# Reviewing a nanobody interface with a Trm112 family protein

The starting design is a 124-residue nanobody that sets all three CDR loops against a Trm112 family protein from Cytophagales, possibly a single domain of it.

Target sequence: MKASLMNKLCCPFDKHDLDLKVFVKNEAGDILEGLLTCVKCKRYFPIIYGIPVMTPDEYREKALEQPIVRRWLPDHRSEGFLLND

Starting nanobody: QVQLQESGGGLVQAGGSLRLSCAASEHSSSLADLGWFRQAPGKEREFVAAINRIVDSTYYADSVKGRFTISRDNAKRTQYLQMSSLKPEDTAVYYCAANDYLYRVDKPESYAYWGQGTQVTVSS

Modelled complex:
Amino acid sequence: MKASLMNKLCCPFDKHDLDLKVFVKNEAGDILEGLLTCVKCKRYFPIIYGIPVMTPDEYREKALEQPIVRRWLPDHRSEGFLLND
Amino acid sequence: QVQLQESGGGLVQAGGSLRLSCAASEHSSSLADLGWFRQAPGKEREFVAAINRIVDSTYYADSVKGRFTISRDNAKRTQYLQMSSLKPEDTAVYYCAANDYLYRVDKPESYAYWGQGTQVTVSS
């Protein structure tokens, strides 16, 4: 995901702004893993394999996402997976 | 299996302070959202406060913002709700909640694990 896409993204439920935390970038600066959070409704939209998952909760695929999300937790951090800008 | 246990509830005068604790059992290292909810008699369970451990952020219901503070001691696997400037309308059973995944932080349906609840009564 290009960082400039943030200018075009809003919460799909209430159109409010999204906060972004980046966990993994490539050398070109593309965001591969991150977490978007709606400032109003507090919903989460993870970025996984460079794609923001902007779906309703009932269509979220926990089994596919959870191993990646678990790596973002401080207790499960791997040096190879957590890159700050 | 995660088990949550609240403590620290009780009777307090209006304007007073109280600190609630919630201890987590095994597997607490996989928890992402940590929350507090409350339920007054005849009302639906409502959001009070939460911590997200991934982005290290805190969230508060408007009715408690500026009066309540949520925090966590990771080494003790314990989350806290510091309540100050208490009002009679804060009287409720307070529930600790947690989830190992990321849904909507302020909805009870987003939380898989719950404590038994602790009563807080604020007298005028």

Numbering runs sequentially along each chain, not by an antibody scheme. The structures are predictions, and every effect comes from comparing computed interfaces rather than from measurement.

From CDR2, Ile54 rests on target Phe23, Trp72 and Leu73, while Arg53 forms a salt bridge with target Asp75. CDR3 lays Leu102 against target Leu35, Tyr44 and Val69, and Tyr101 along a polar stretch from target Arg60 to Gln66. Asp33 in CDR1 and Asn52 in CDR2 both hydrogen-bond to target Tyr44. Each round modifies the template, the best design so far.

## Round 1: S30T/I54F/Y101G/L102N

With S30T/I54F/Y101G/L102N, the modelled interaction gets much weaker. No reliable binding arrangement emerges, so the new contacts are unknown. Binder Ser30 was peripheral, but the other substitutions enlarge Ile54, remove the Tyr101 ring and make the hydrophobic Leu102 polar. Disturbing several well-packed positions at once probably explains the loss.

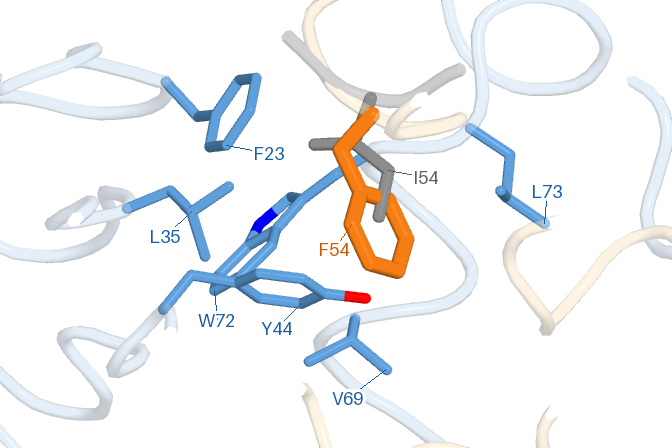
I54F beside target Phe23, Trp72 and Leu73, with the old side chain in gray, the new one in orange and target residues in blue. These views use one predicted model apiece and draw its polar contacts as dashes; only those that persist from model to model count as bonds in the text.

## Round 2: D33T

D33T is expected to enhance affinity and enters the template. Binder Asp33 packed against and hydrogen-bonded to target Tyr44, whereas Thr33 makes no lasting contact. Elsewhere, binder Tyr101 gains packing on target Val69. One possible reading is that partly burying a carboxylate cost more than its hydrogen bond repaid.

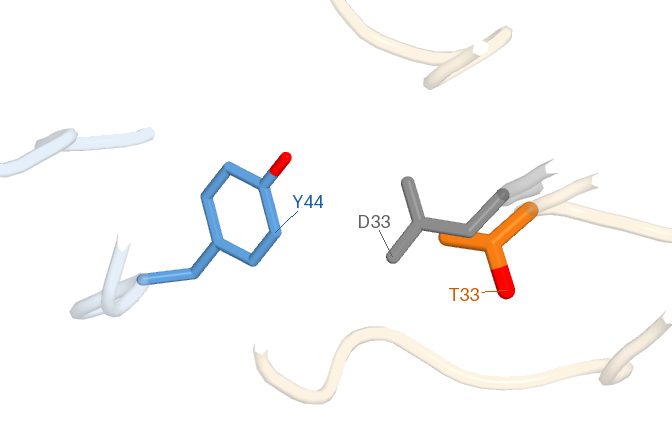
D33T with target Tyr44.

## Round 3: N52S/I54V/D56I/D100G

N52S/I54V/D56I/D100G is far inferior by the score, and the model finds no convincing placement. Binder Asp56 had no stable contact, but Asn52 hydrogen-bonded to target Tyr44, Ile54 covered a hydrophobic patch, and Asp100 engaged target Lys62 and Gln66. Shortening all three plausibly removes too much support, though none can be singled out.

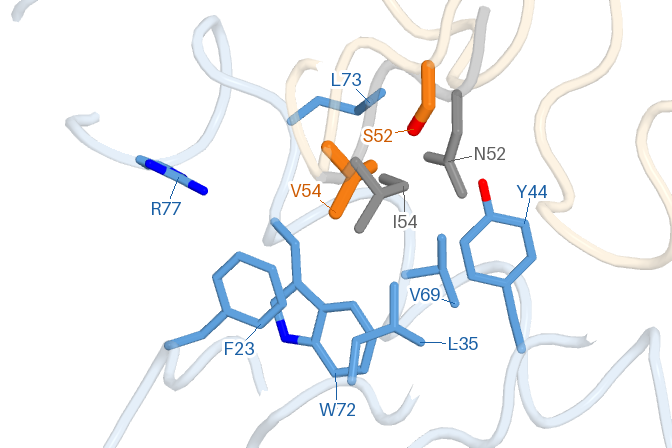
I54V and N52S among target Phe23, Tyr44, Trp72 and Leu73.

## Round 4: S30L/S57T/Y59F

S30L/S57T/Y59F is expected to be a stronger binder and becomes the template. Binder Phe59 gives up the tyrosine's hydrogen bond to target Tyr44, but now packs on Val39 and Tyr44 as well as Lys42. Binder Thr57 reaches target Thr37, while Leu30 only grazes the target.

Target Lys42 also gains packing from framework Phe47 and a backbone hydrogen bond with binder Val105. Closer nonpolar packing around this strand may account for the shared gain.

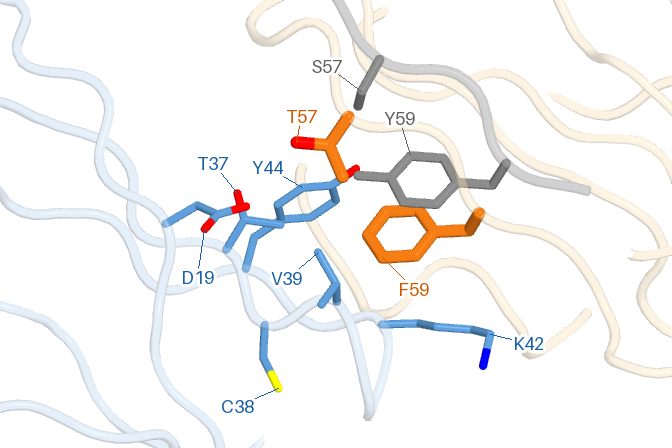
Y59F and S57T near target Thr37, Val39, Lys42 and Tyr44.

## Round 5: A32V/V55I/N99E/Y101D

A32V/V55I/N99E/Y101D is superior by the score, and all four substitutions carry forward. Binder Val32 packs on target Val69 and Leu73, where alanine scarcely reached, and Ile55 adds target Phe23 to its contacts with Lys21 and Leu35. Binder Leu30 now settles against target Arg70 and Leu73.

In CDR3, Glu99 forms a salt bridge with target Lys62 as Asp100 loses its own. Binder Asp101 trades the tyrosine's hydrogen bonds and broad packing for a salt bridge with target Arg60. Fuller hydrophobic contact and charge pairing seem together to outweigh Asp101's closeness to target Glu65 and the loss of binder Thr57's contact.

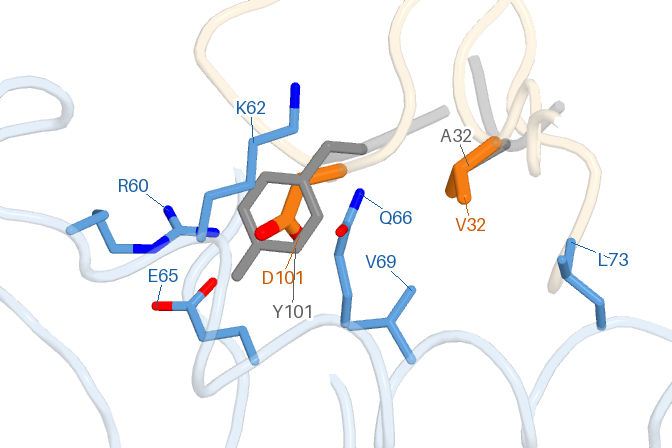
Y101D and A32V with target Arg60, Lys62, Glu65, Val69 and Leu73.

## Round 6: F59M

F59M is expected to reduce affinity. Binder Met59 keeps target Lys42 but loses Val39 and Tyr44, and framework Phe47 comes away from Lys42. Binder Asp100 regains contacts with target Lys62 and Gln66, without making up the difference. A flat ring appears to span this surface better than a flexible chain.

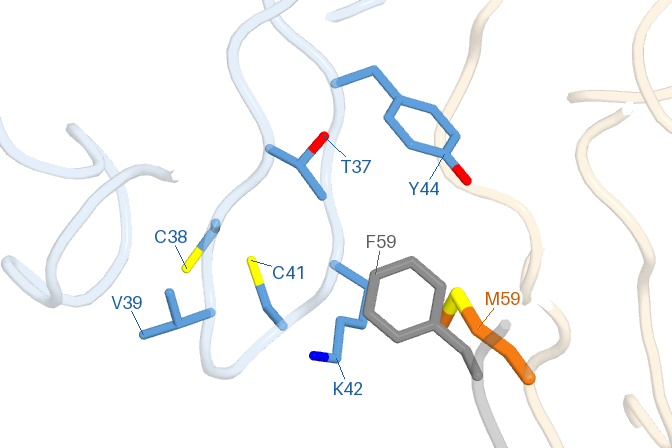
F59M beside target Val39, Lys42 and Tyr44.

## Round 7: L30G/F59Y/Y103G/V105F

The modelled interaction gets much weaker with L30G/F59Y/Y103G/V105F. The glycines surrender binder Leu30's packing on target Gln66, Arg70 and Leu73, and Tyr103's on target Asp57 and Arg60. Binder Tyr59 recovers its hydrogen bond but misses target Val39, and Phe105 lacks the valine's backbone bond to target Lys42. Binder Asp101 and Leu102 also lose their bonds to target Arg60, suggesting that CDR3 has shifted.

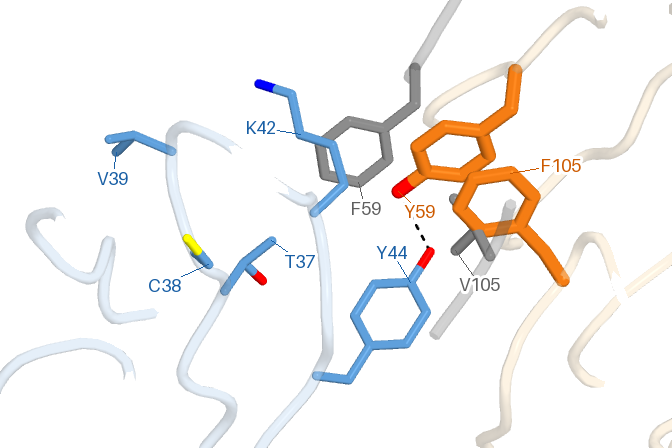
F59Y and V105F around target Val39, Lys42 and Tyr44.

## Round 8: Y103M

Y103M is expected to be a weaker binder. Binder Met103 retains target Arg60 and touches Lys62, but lets go of Asp57. At a distance, binder Leu30 loses target Leu73. The broad tyrosine side chain may be needed to reach target Asp57 and Arg60 together.

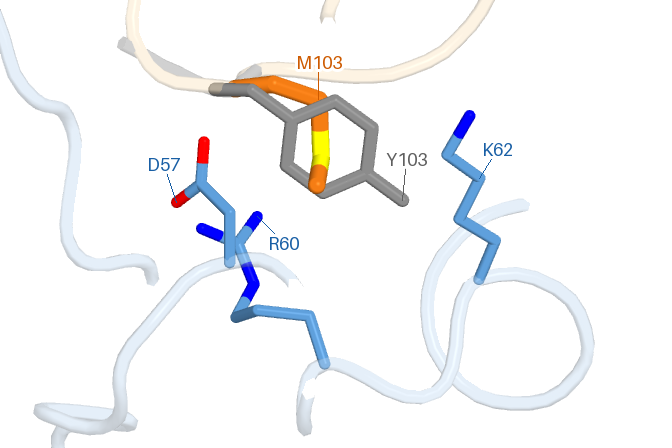
Y103M with target Asp57, Arg60 and Lys62.

## Round 9: L30A/I55Q/F59A/Y103D

L30A/I55Q/F59A/Y103D is expected to reduce affinity sharply, and no dependable complex is predicted. Four binder side chains that packed on the target become smaller or more polar. Binder Asp103 would also bring negative charge toward target Asp57, although the combined loss of packing could be explanation enough.

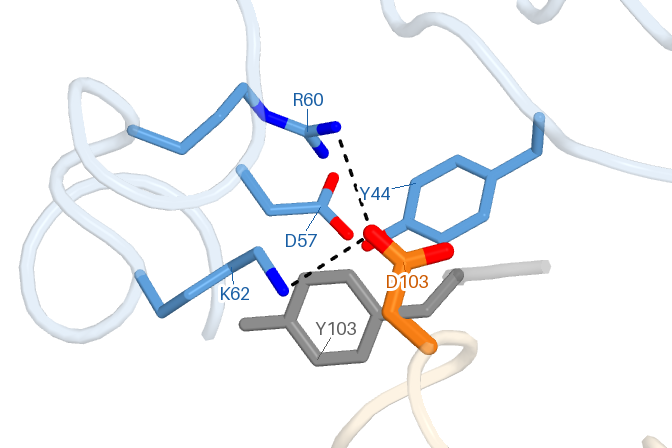
Y103D near target Tyr44, Asp57, Arg60 and Lys62.

## Round 10: Y103H

By the score, Y103H is inferior to the template. Binder His103 holds target Asp57 but loses Arg60, the reverse of methionine, and binder Leu30 again leaves target Leu73. The two single substitutions suggest that tyrosine's advantage lies in covering both neighbours, which a smaller aromatic ring does not manage.

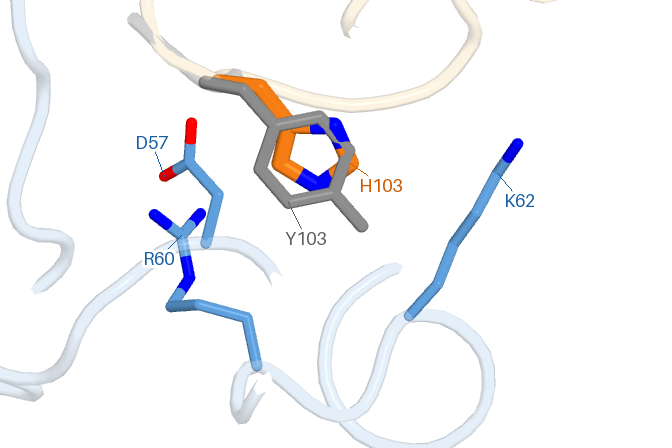
Y103H beside target Asp57, Arg60 and Lys62.

## Round 11: F59Y/Y103S/S110D

F59Y/Y103S/S110D is expected to be a far weaker binder. Binder Tyr59 again hydrogen-bonds to target Tyr44 while losing Val39, and Ser103 is too short to pack on target Asp57 or Arg60. Binder Asp110 makes no persistent contact, where serine only brushed the target. Binder Leu30, Val32 and Phe47 each lose a contact too, consistent with a general loosening.

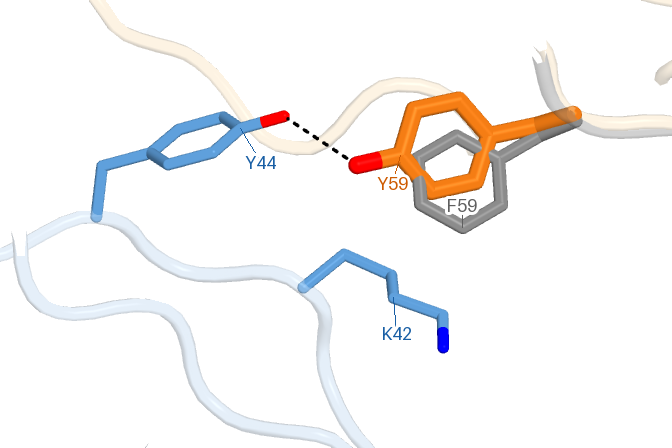
F59Y with target Lys42 and Tyr44, the old binder superimposed on the new pose.

## Round 12: L30I/F59L/D100T/Y103G

For L30I/F59L/D100T/Y103G, the modelled interaction is much weaker. Binder Ile30 keeps only target Arg70, Leu59 keeps only target Lys42, and Gly103 makes only glancing contact. Binder Thr100 picks up target Gln66, but Val105 loses its packing and backbone bond with target Lys42. Hydrophobic character alone seems insufficient at binder positions 30 and 59, though the missing Tyr103 ring confounds the comparison.

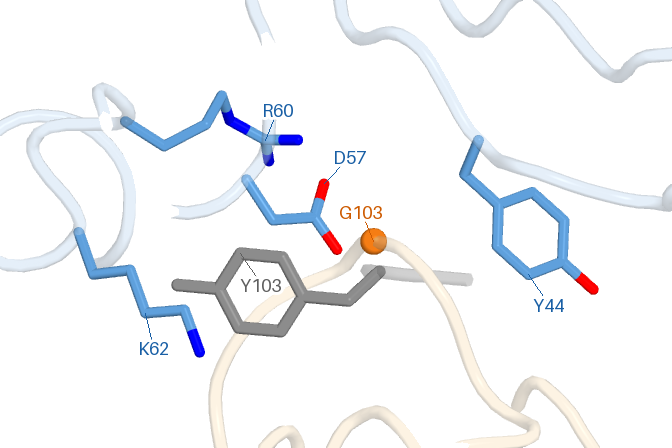
Y103G with target Tyr44, Asp57, Arg60 and Lys62.

## Round 13: I54F/I55Y/Y103E

I54F/I55Y/Y103E is greatly inferior by the score and yields no trustworthy pose. The two binder isoleucines shared target Phe23, and larger rings may crowd that patch. Binder Glu103 also replaces a useful ring with an acid near target Asp57, so crowding is only one candidate cause.

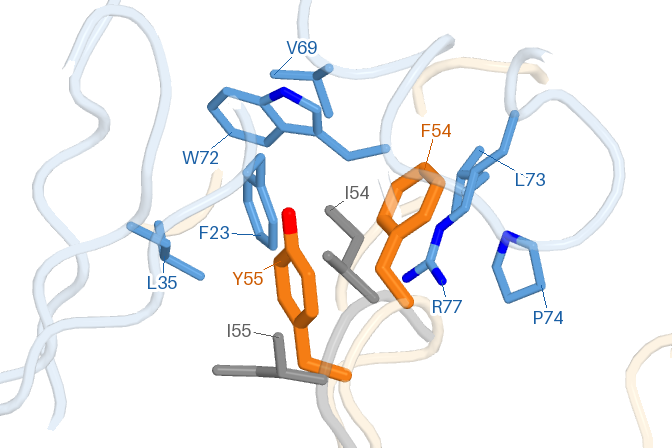
I55Y and I54F by target Phe23, Leu35, Trp72 and Leu73, with the variant overlaid on the earlier design's pose.

## Round 14: I55Q/D100Y/D106E

I55Q/D100Y/D106E is expected to reduce affinity greatly, leaving the binder's position unresolved. Binder Gln55 puts a polar amide where isoleucine met target Phe23 and Leu35, a plausible mismatch. However, Tyr100 adds bulk at a lightly touching binder position, and Glu106 lengthens a side chain that rested on target Lys42, so either could contribute.

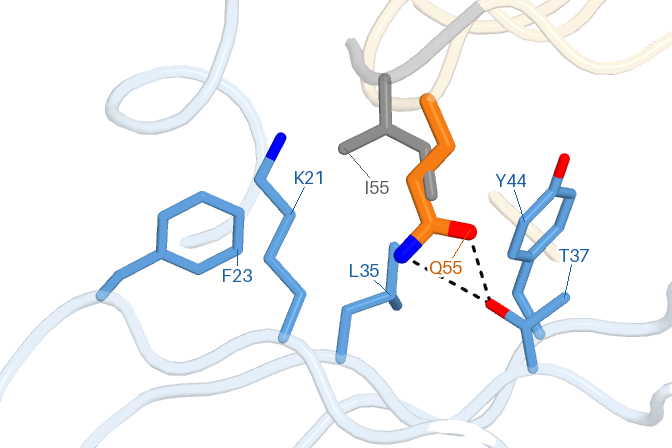
I55Q near target Lys21, Phe23 and Leu35.

## Round 15: L30K

L30K alone makes the modelled interaction much weaker. Binder Leu30 packed along the target helix at Gln66 and Arg70, and against Leu73. Lysine loses that packing and sets a positive charge near Arg70. Since the small, neutral serine was tolerated in earlier templates, repulsion probably adds to the cost of lost contact.

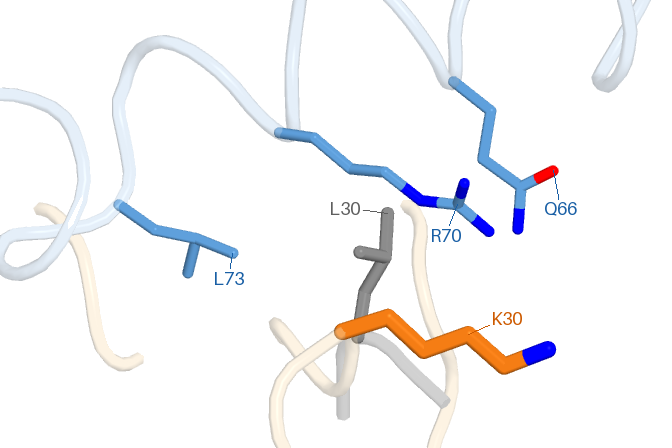
L30K against target Gln66, Arg70 and Leu73.

## Round 16: L30I/E99Q/R104E

L30I/E99Q/R104E is expected to be a weaker binder. Binder Glu104 turns a like-charge approach to target Arg43 into a salt bridge, but now lies near the acidic target Asp57. Binder Gln99 forfeits the salt bridge with target Lys62, Ile30 again keeps only target Arg70, and Tyr103 loses both partners. These losses apparently outweigh the new pairing, whose separate value remains unknown.

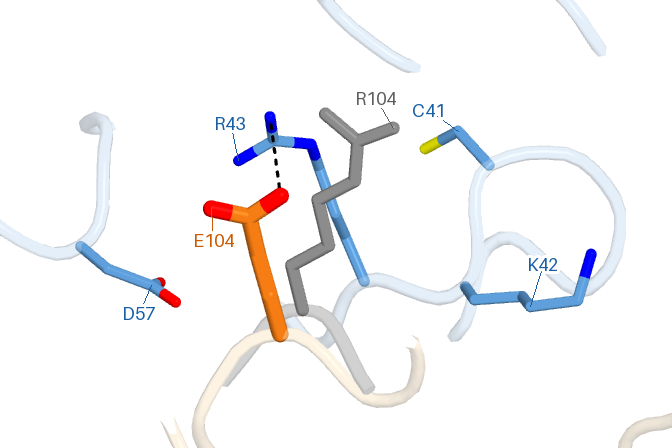
R104E with target Cys41, Lys42, Arg43 and Asp57.

## Round 17: K107R

K107R is expected to leave affinity essentially unchanged and is not adopted. Neither side chain makes sustained contact with the target, and the binder keeps its positive charge, so a neutral outcome is reasonable.

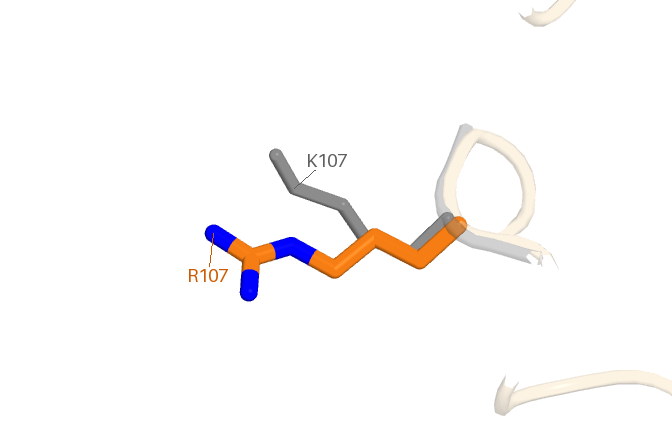
K107R, with no target residue near enough to be drawn.

## The final design and what the target favors

The best design is the template from round 5, carrying S30L/A32V/D33T/V55I/S57T/Y59F/N99E/Y101D. Its interface is confidently modelled, and it is expected to be a much stronger binder than the starting nanobody.

Final sequence: QVQLQESGGGLVQAGGSLRLSCAASEHSSLLVTLGWFRQAPGKEREFVAAINRIIDTTFYADSVKGRFTISRDNAKRTQYLQMSSLKPEDTAVYYCAAEDDLYRVDKPESYAYWGQGTQVTVSS

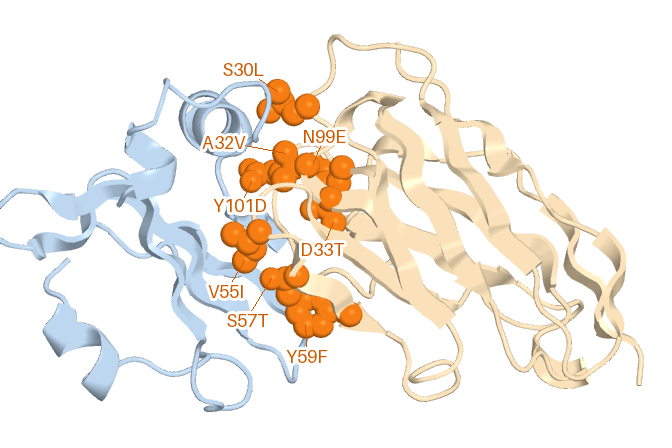
The whole final complex, with the target in pale blue, the binder in pale orange and side chains that differ from the start as orange spheres.

The predictions favor aliphatic side chains over the target's hydrophobic surface at Phe23, Leu35, Val69, Trp72 and Leu73. Binder Leu30, Val32, Ile54, Ile55 and Leu102 provide them, although only position 30 was varied alone. Two binder rings have support from single substitutions: Phe59 across target Val39, Lys42 and Tyr44, and Tyr103 across target Asp57 and Arg60.

Around this packing, the preferred design pairs binder Glu99 with target Lys62, Asp101 with target Arg60, and Arg53 with target Asp75. It also keeps hydrogen bonds from binder Asn52 to target Tyr44 and between the backbones of binder Val105 and target Lys42. At binder position 33, threonine is favored over aspartate despite making less contact.

The predictions argue against positive charge at binder position 30 and against shrinking or removing the rings at 59 and 103. On the less direct evidence of combined substitutions, they also discourage bulky aromatics at binder positions 54 and 55, and polar side chains at 55 and 102.